User: The target is the bacterial ribonuclease P protein component: MIHVGERVRYFFRKENRVKRRADFLDAYAHGKSYRRRGVHVFIRERESPDLPTRLGITVTRKVGRAVVRNRLKRVVREVFRLALPRLKSGFTVIVNVGPAATQMTFHELQAELHSVWTQARIWKDDDSAEN

The starting nanobody, numbered sequentially along its chain, is: EVQLQASGGGLVQAGGSLRLSCAASGSFSSIDESAWYRQSPGKERELVAKSEDGETSYADSVKGRFTISNDAAKNTVDLQMNSLKPEDTAVYYCNADFEVDFGEILFDEDVWGQGTQVTVSS

Structure prediction before any mutation:
């Protein structure tokens, strides 16, 4: 259930966030890279596949002022949160937001990020033999 | 490098007020989200108040009594607690996301302050 109320959203945000520079740097250096319009995504397996999949967001300075940067971060977080119940566990996902994202709608950014989830095979359903 | 320091706790009688303050220090470009949590003995830490982009939200148990605010000049996140009740007794923790520089890239770092005890007597 994606919209189960504020308590569930707070739990996912806490454990589903990249919190440390070391974890960001590890994903940047060793993760698989996926470039899309407005975003550059790095995906790294966590030390255990049982650990929650987590999101880190970075923004290039060229995106603009803090208000613009914060809006884009909120969009990316919401795209990730809505997808999270359908994503495999055990990944660190870093989304780098670039200036092209400022010209994109929520649905355009969602489509680009979902395309990455598909290519990276991190949807729970991607390993299905039927489809 | 980025740190949060909580202060302002203490002992207060029911019906009284306290103001908690959480001071940010270190190298950062902005504070993106700030929050206060609390934890009573034997219970899980719970969100009390959150501030993000000028929007605030509160746990139902504190609405109308507590106010979270930011002071950009002092780099503090404050929690004004009015009409305190014995059930507000807890260790209070501040938490914030800091936007920090990493070359051409800005990274959000999640930071926790140490707790400050609030005790509300009958």

Model: Every structure and binding outcome here comes from prediction rather than measurement.

User: Could E33Y with E109W boost the nanobody's binding to the target?

Model: No, the pair is predicted to reduce binding. In the starting design, E33 in CDR1 forms a salt bridge with target R17, and E109 in CDR3 forms one with target R21. Aromatic rings cannot supply those negative charges, which may explain the loss, but the mutant cannot be placed reliably. Neither mutation is kept.

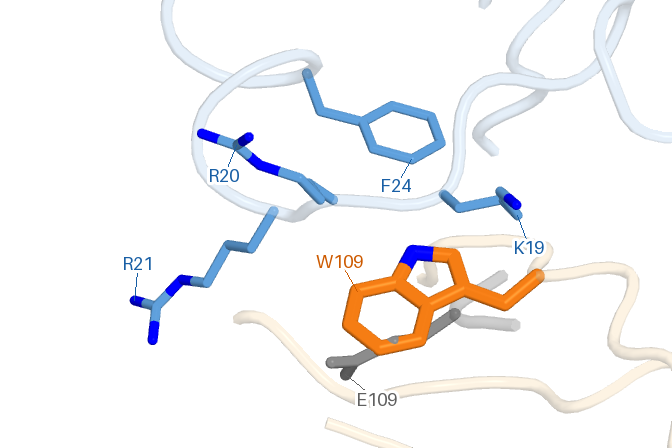
E109W near target K19, R20, R21 and F24, with the old side chain gray, the new one orange and target residues blue. These views use one predicted model apiece and draw its polar contacts as dashes; a bond that most other predictions lack is treated as absent in the text.

User: Can you tell me whether D32Q with D108R damages the interface?

Model: Yes, predicted binding suffers. D32 in CDR1 pairs with target K73, and D108 in CDR3 with target K73 and R77. Glutamine removes one negative charge and arginine reverses the other, plausibly bringing repulsion, though the new pose is uncertain. The starting design stays.

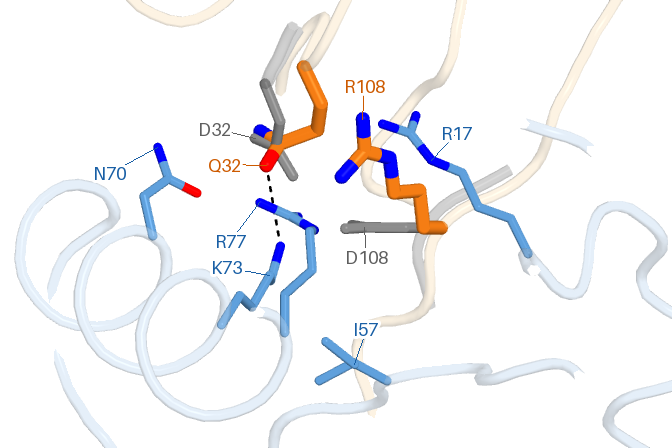
D108R and D32Q with target R17, I57, N70, K73 and R77.

User: If D32Y were made, would you call the result a stronger or weaker binder?

Model: Neither; predicted binding is comparable. Tyrosine gives up the salt bridge to target K73, but rests against target N70 and R77 and hydrogen-bonds to R77. The backbone of binder G103 also gains a hydrogen bond to target R61. The exchange looks even, and it is not carried forward.

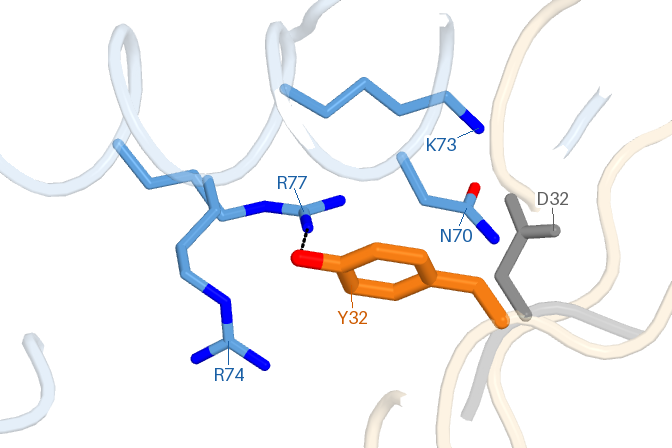
D32Y with target N70, K73, R74 and R77.

User: How would you classify binding with E109W alone: increased, decreased or unchanged?

Model: Decreased, in the prediction. No dependable pose emerges, but tryptophan cannot reproduce the salt bridge to target R21. This mutation is harmful by itself, so the first design's loss need not involve E33Y. E109 stays.

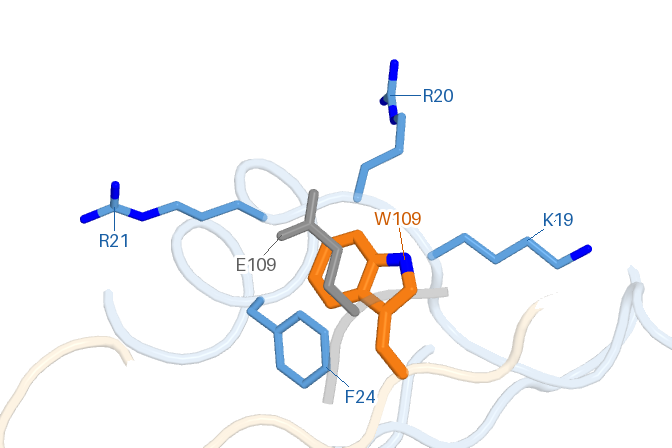
E109W with target K19, R20, R21 and F24.

User: Could E33Q with S57R improve binding?

Model: No, predicted binding stays level. Glutamine removes the charge that pairs with target R17, while S57 in CDR2 only grazes target E6 to begin with. The mutant's pose is unresolved, so contacts cannot explain the tie. Neither mutation is adopted.

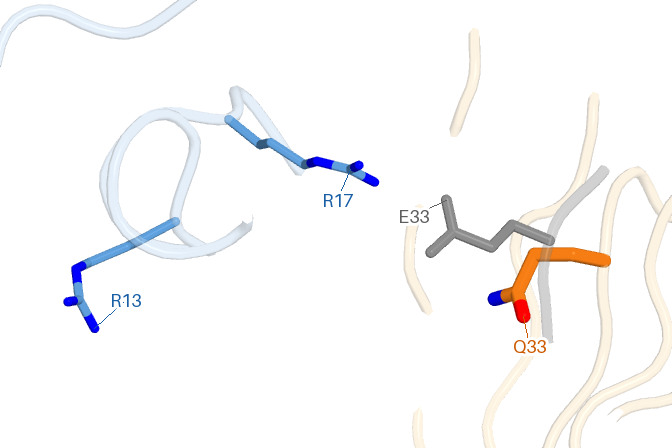
E33Q with target R13 and R17.

User: Does D32L with D108F harm the interface?

Model: No, binding is expected to hold, in a shifted pose. Both aspartates' salt bridges disappear. L32 lies against target N70, while F108 packs against target I57, V59, R69 and K73 and makes a backbone hydrogen bond with I57. Binder E33 and D97 now pair with target K73, as D97 leaves target R17 and binder E99 leaves K73. New packing and substitute acids seem to cover the losses, but the starting design remains the best design so far.

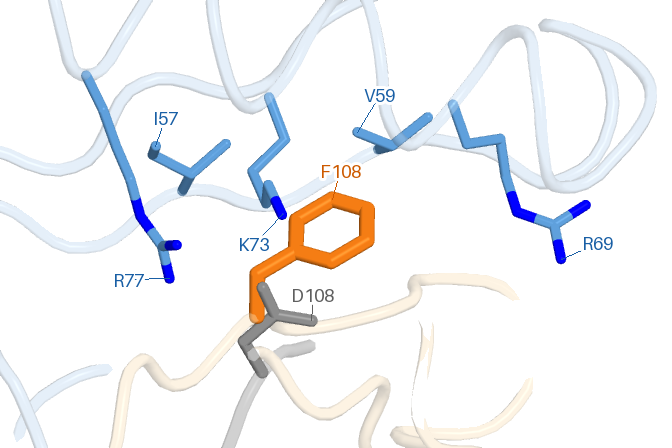
D108F with target I57, V59, R69, K73 and R77.

User: Would D101L with D110E, both in CDR3, make a stronger or weaker binder?

Model: Stronger, by prediction. L101 trades a salt bridge with target R61 for packing against it, and binder E104 takes over the charge pairing. D110 merely rested against target K19; the longer E110 keeps that contact and adds salt bridges to target K14 and K19, plus a backbone hydrogen bond with K19. Either mutation or both could drive the gain. This becomes the best design so far.

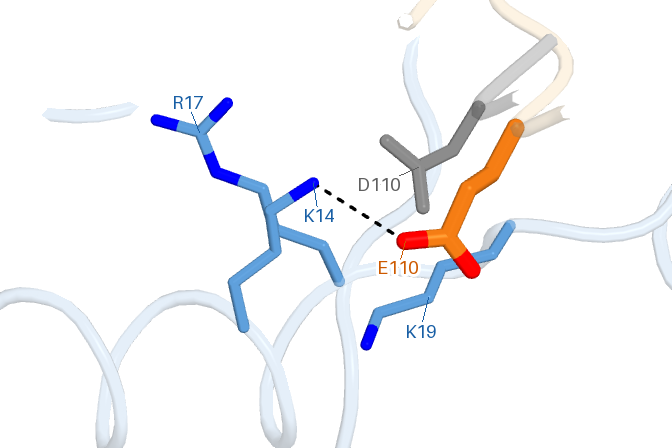
D110E with target K14, R17 and K19.

User: Building on that, is binding increased, decreased or unchanged by F107R with E109D?

Model: Decreased, and the predicted drop is large. F107 in CDR3 packs against target R21 and F24, and binder E109 pairs with R21. Arginine would put a positive charge beside R21, and the shorter aspartate may reach it less well. With no trustworthy pose and two mutations at once, the cause is unsettled. Both are dropped.

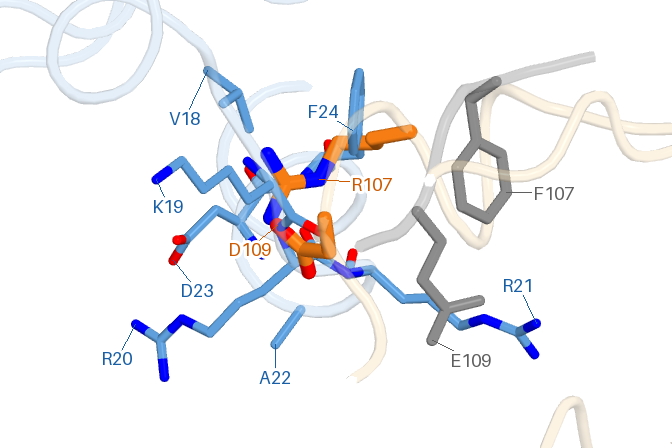
F107R and E109D, laid onto the earlier design's pose, with target V18, K19, R20, R21, A22, D23 and F24.

User: Could F102Y with D108S strengthen binding?

Model: No, modelled binding stays about the same. Tyrosine at CDR3 position 102 meets target L25 as phenylalanine does. S108 loses the salt bridges to target K73 and R77 and only brushes target K19, F24 and I57, while binder F107 swaps target R21 for L25. The contacts do not explain why losing those bridges costs so little. Neither mutation is kept.

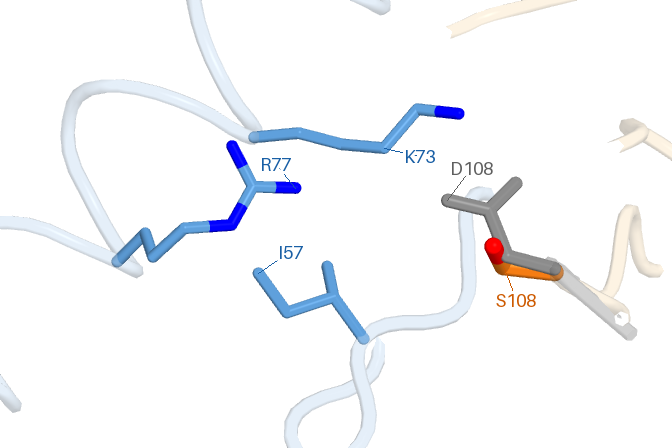
D108S with target I57, K73 and R77.

User: Can you tell me whether L106Y damages the interface?

Model: No, it is predicted to benefit binding. This CDR3 residue keeps its backbone hydrogen bond with target V59, on a strand, and its packing against target R61 and R69. Tyrosine adds a hydrogen bond to R69, which may help, although binder F102 loses contact with target L25. L106Y joins the best design so far.

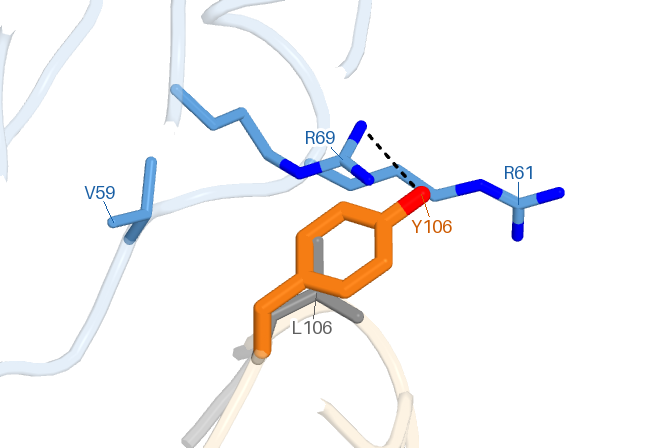
L106Y with target V59, R61 and R69.

User: If F107W were made, would the binder be stronger or weaker?

Model: Neither; computed binding is comparable. Phenylalanine here packs against target F24, and the larger tryptophan also reaches target R21, L25 and T58. The site apparently has room for bulk without rewarding it, so F107 stays.

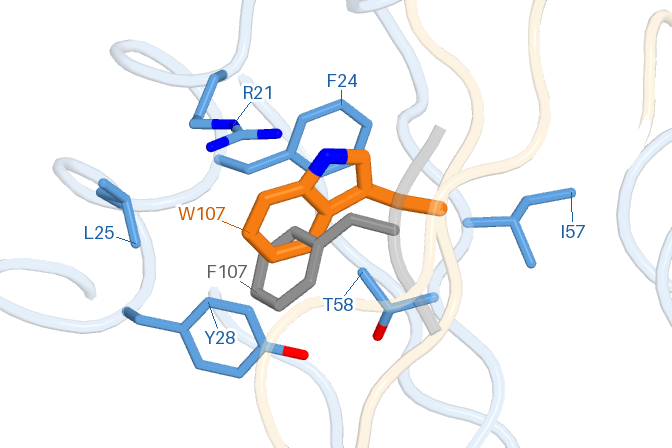
F107W with target R21, F24, L25, Y28, I57 and T58.

User: How would you classify the effect of D32W with N95P?

Model: Predicted binding is sharply decreased. D32 pairs with target K73, and N95, at the base of CDR3, hydrogen-bonds to target K14; the mutant has no reliable pose. Position 32 tolerates tyrosine and leucine in earlier designs, so proline distorting the loop's base is a reasonable suspect, but tryptophan's bulk cannot be excluded. Both are discarded.

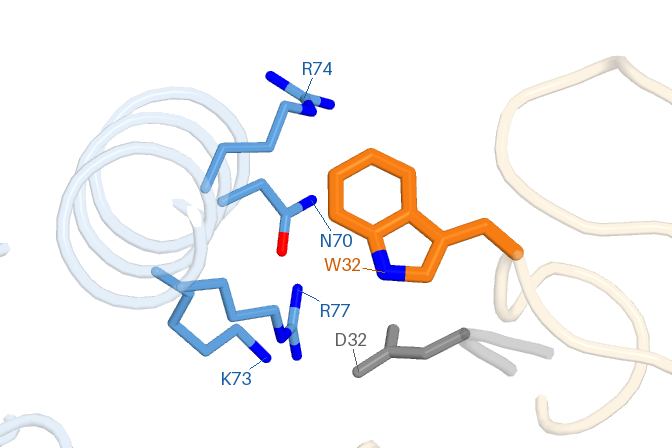
D32W, laid onto the earlier design's pose, with target N70, K73, R74 and R77.

User: Could S30Q with F107L boost binding?

Model: Yes, the pair is predicted to boost it. S30 in CDR1 has no lasting contact, whereas the longer glutamine hydrogen-bonds to target N70. L107 preserves the hydrophobic packing on target F24, and binder F102 gains contact with target R21 and L25, perhaps because the smaller leucine leaves room. The credit cannot be divided, and both enter the best design so far.

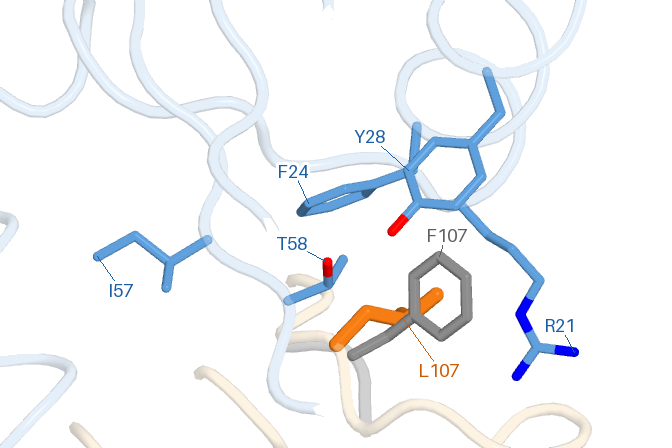
F107L with target R21, F24, Y28, I57 and T58.

User: Does the reversion Y106L hurt the interface?

Model: No, predicted binding holds. Leucine keeps the backbone hydrogen bond with target V59 and the packing on target R69, but loses tyrosine's packing on target V59 and R61. Y106 shows no hydrogen bond to R69 in this background, which might be why its earlier advantage fades. Y106 is retained.

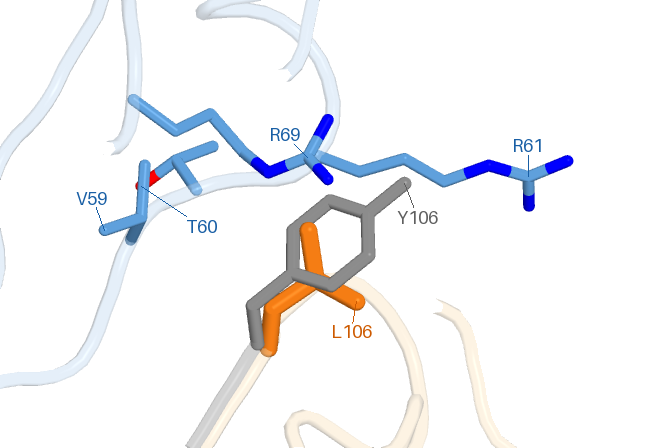
Y106L with target V59, T60, R61 and R69.

User: Would D53G give a stronger or weaker binder?

Model: Neither, according to the prediction. D53 in CDR2 pairs with target R74 in the starting design, but has no persistent contact in the best design so far, and glycine makes none either. There seems little to lose or gain, and D53 stays.

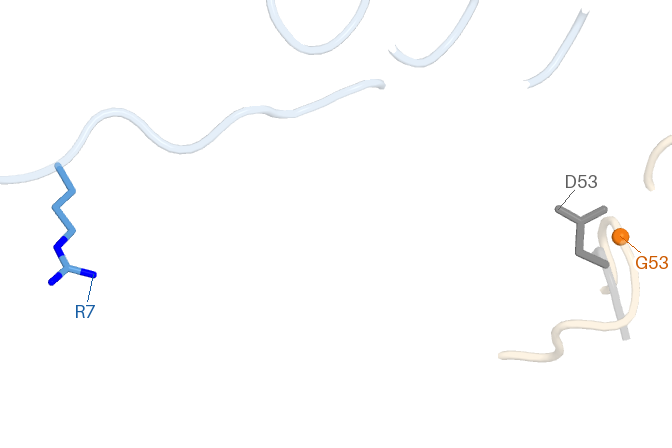
D53G with target R7.

User: Is binding increased, decreased or unchanged by S29R with Q30F?

Model: Decreased, as modelled. S29 in CDR1 only skims target R69; arginine packs against target A66 but brings its positive charge close to R69. F30 loses the hydrogen bond to target N70 and finds no steady partner. Binder D32 also loses its bridge to target K73, and binder Y106 its packing on target V59. Repulsion and lost contacts may both contribute, and neither mutation is kept.

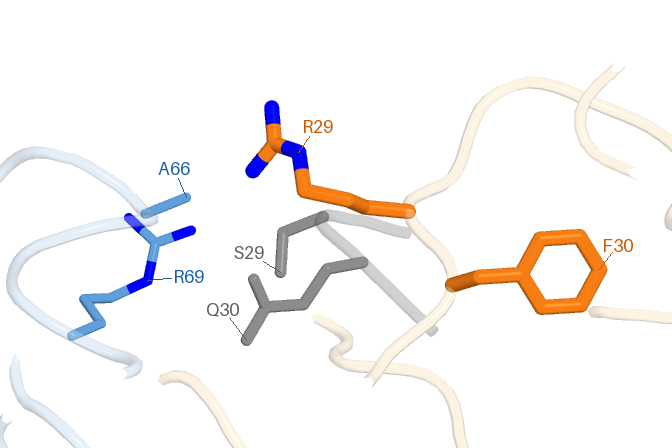
S29R and Q30F, with the old binder laid onto the new pose, beside target A66 and R69.

User: Which design is best overall?

Model: The one carrying S30Q, D101L, L106Y, F107L and D110E, which has a confidently modelled interface and is predicted to bind far better than the start: EVQLQASGGGLVQAGGSLRLSCAASGSFSQIDESAWYRQSPGKERELVAKSEDGETSYADSVKGRFTISNDAAKNTVDLQMNSLKPEDTAVYYCNADFEVLFGEIYLDEEVWGQGTQVTVSS

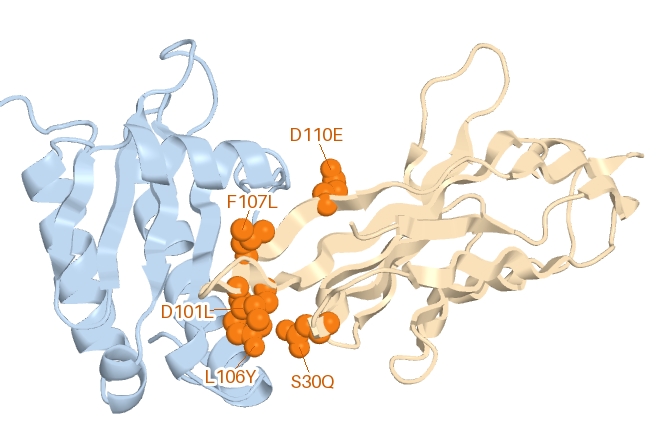
The whole final complex, with the target pale blue, the binder pale orange and side chains that differ from the start as orange spheres.

User: What does this target want from a binder?

Model: The predictions favor an acidic CDR3 with a hydrophobic middle, set against a strongly basic surface. Binder E109, facing target R21, has the clearest case for an acid. Binder E110 pairs with target K14, E104 with target R61, E99 with target R69 and K73, and E33, E52 and D97 with target R17. Binder D32 and D108 serve target K73, with D108 also reaching R77, though both accept some neutral replacements.

For packing, the predictions favor binder L101 on target R61, F102 on target R21 and L25, I105 on target Y28 and T58, and a hydrophobic residue at 107 on target F24, where leucine suffices. Binder position 106 takes tyrosine or leucine, and the backbones of 104 and 106 hydrogen-bond to target R61 and V59. Polar amides suit the other sites, with binder Q30 meeting target N70 and binder N95 meeting target K14.

Avoid tryptophan at binder position 109. Be wary too of arginine at 29, 107 or 108, near the target's positive charges, and of proline at 95, although each appears only alongside a second mutation in designs predicted to bind less well.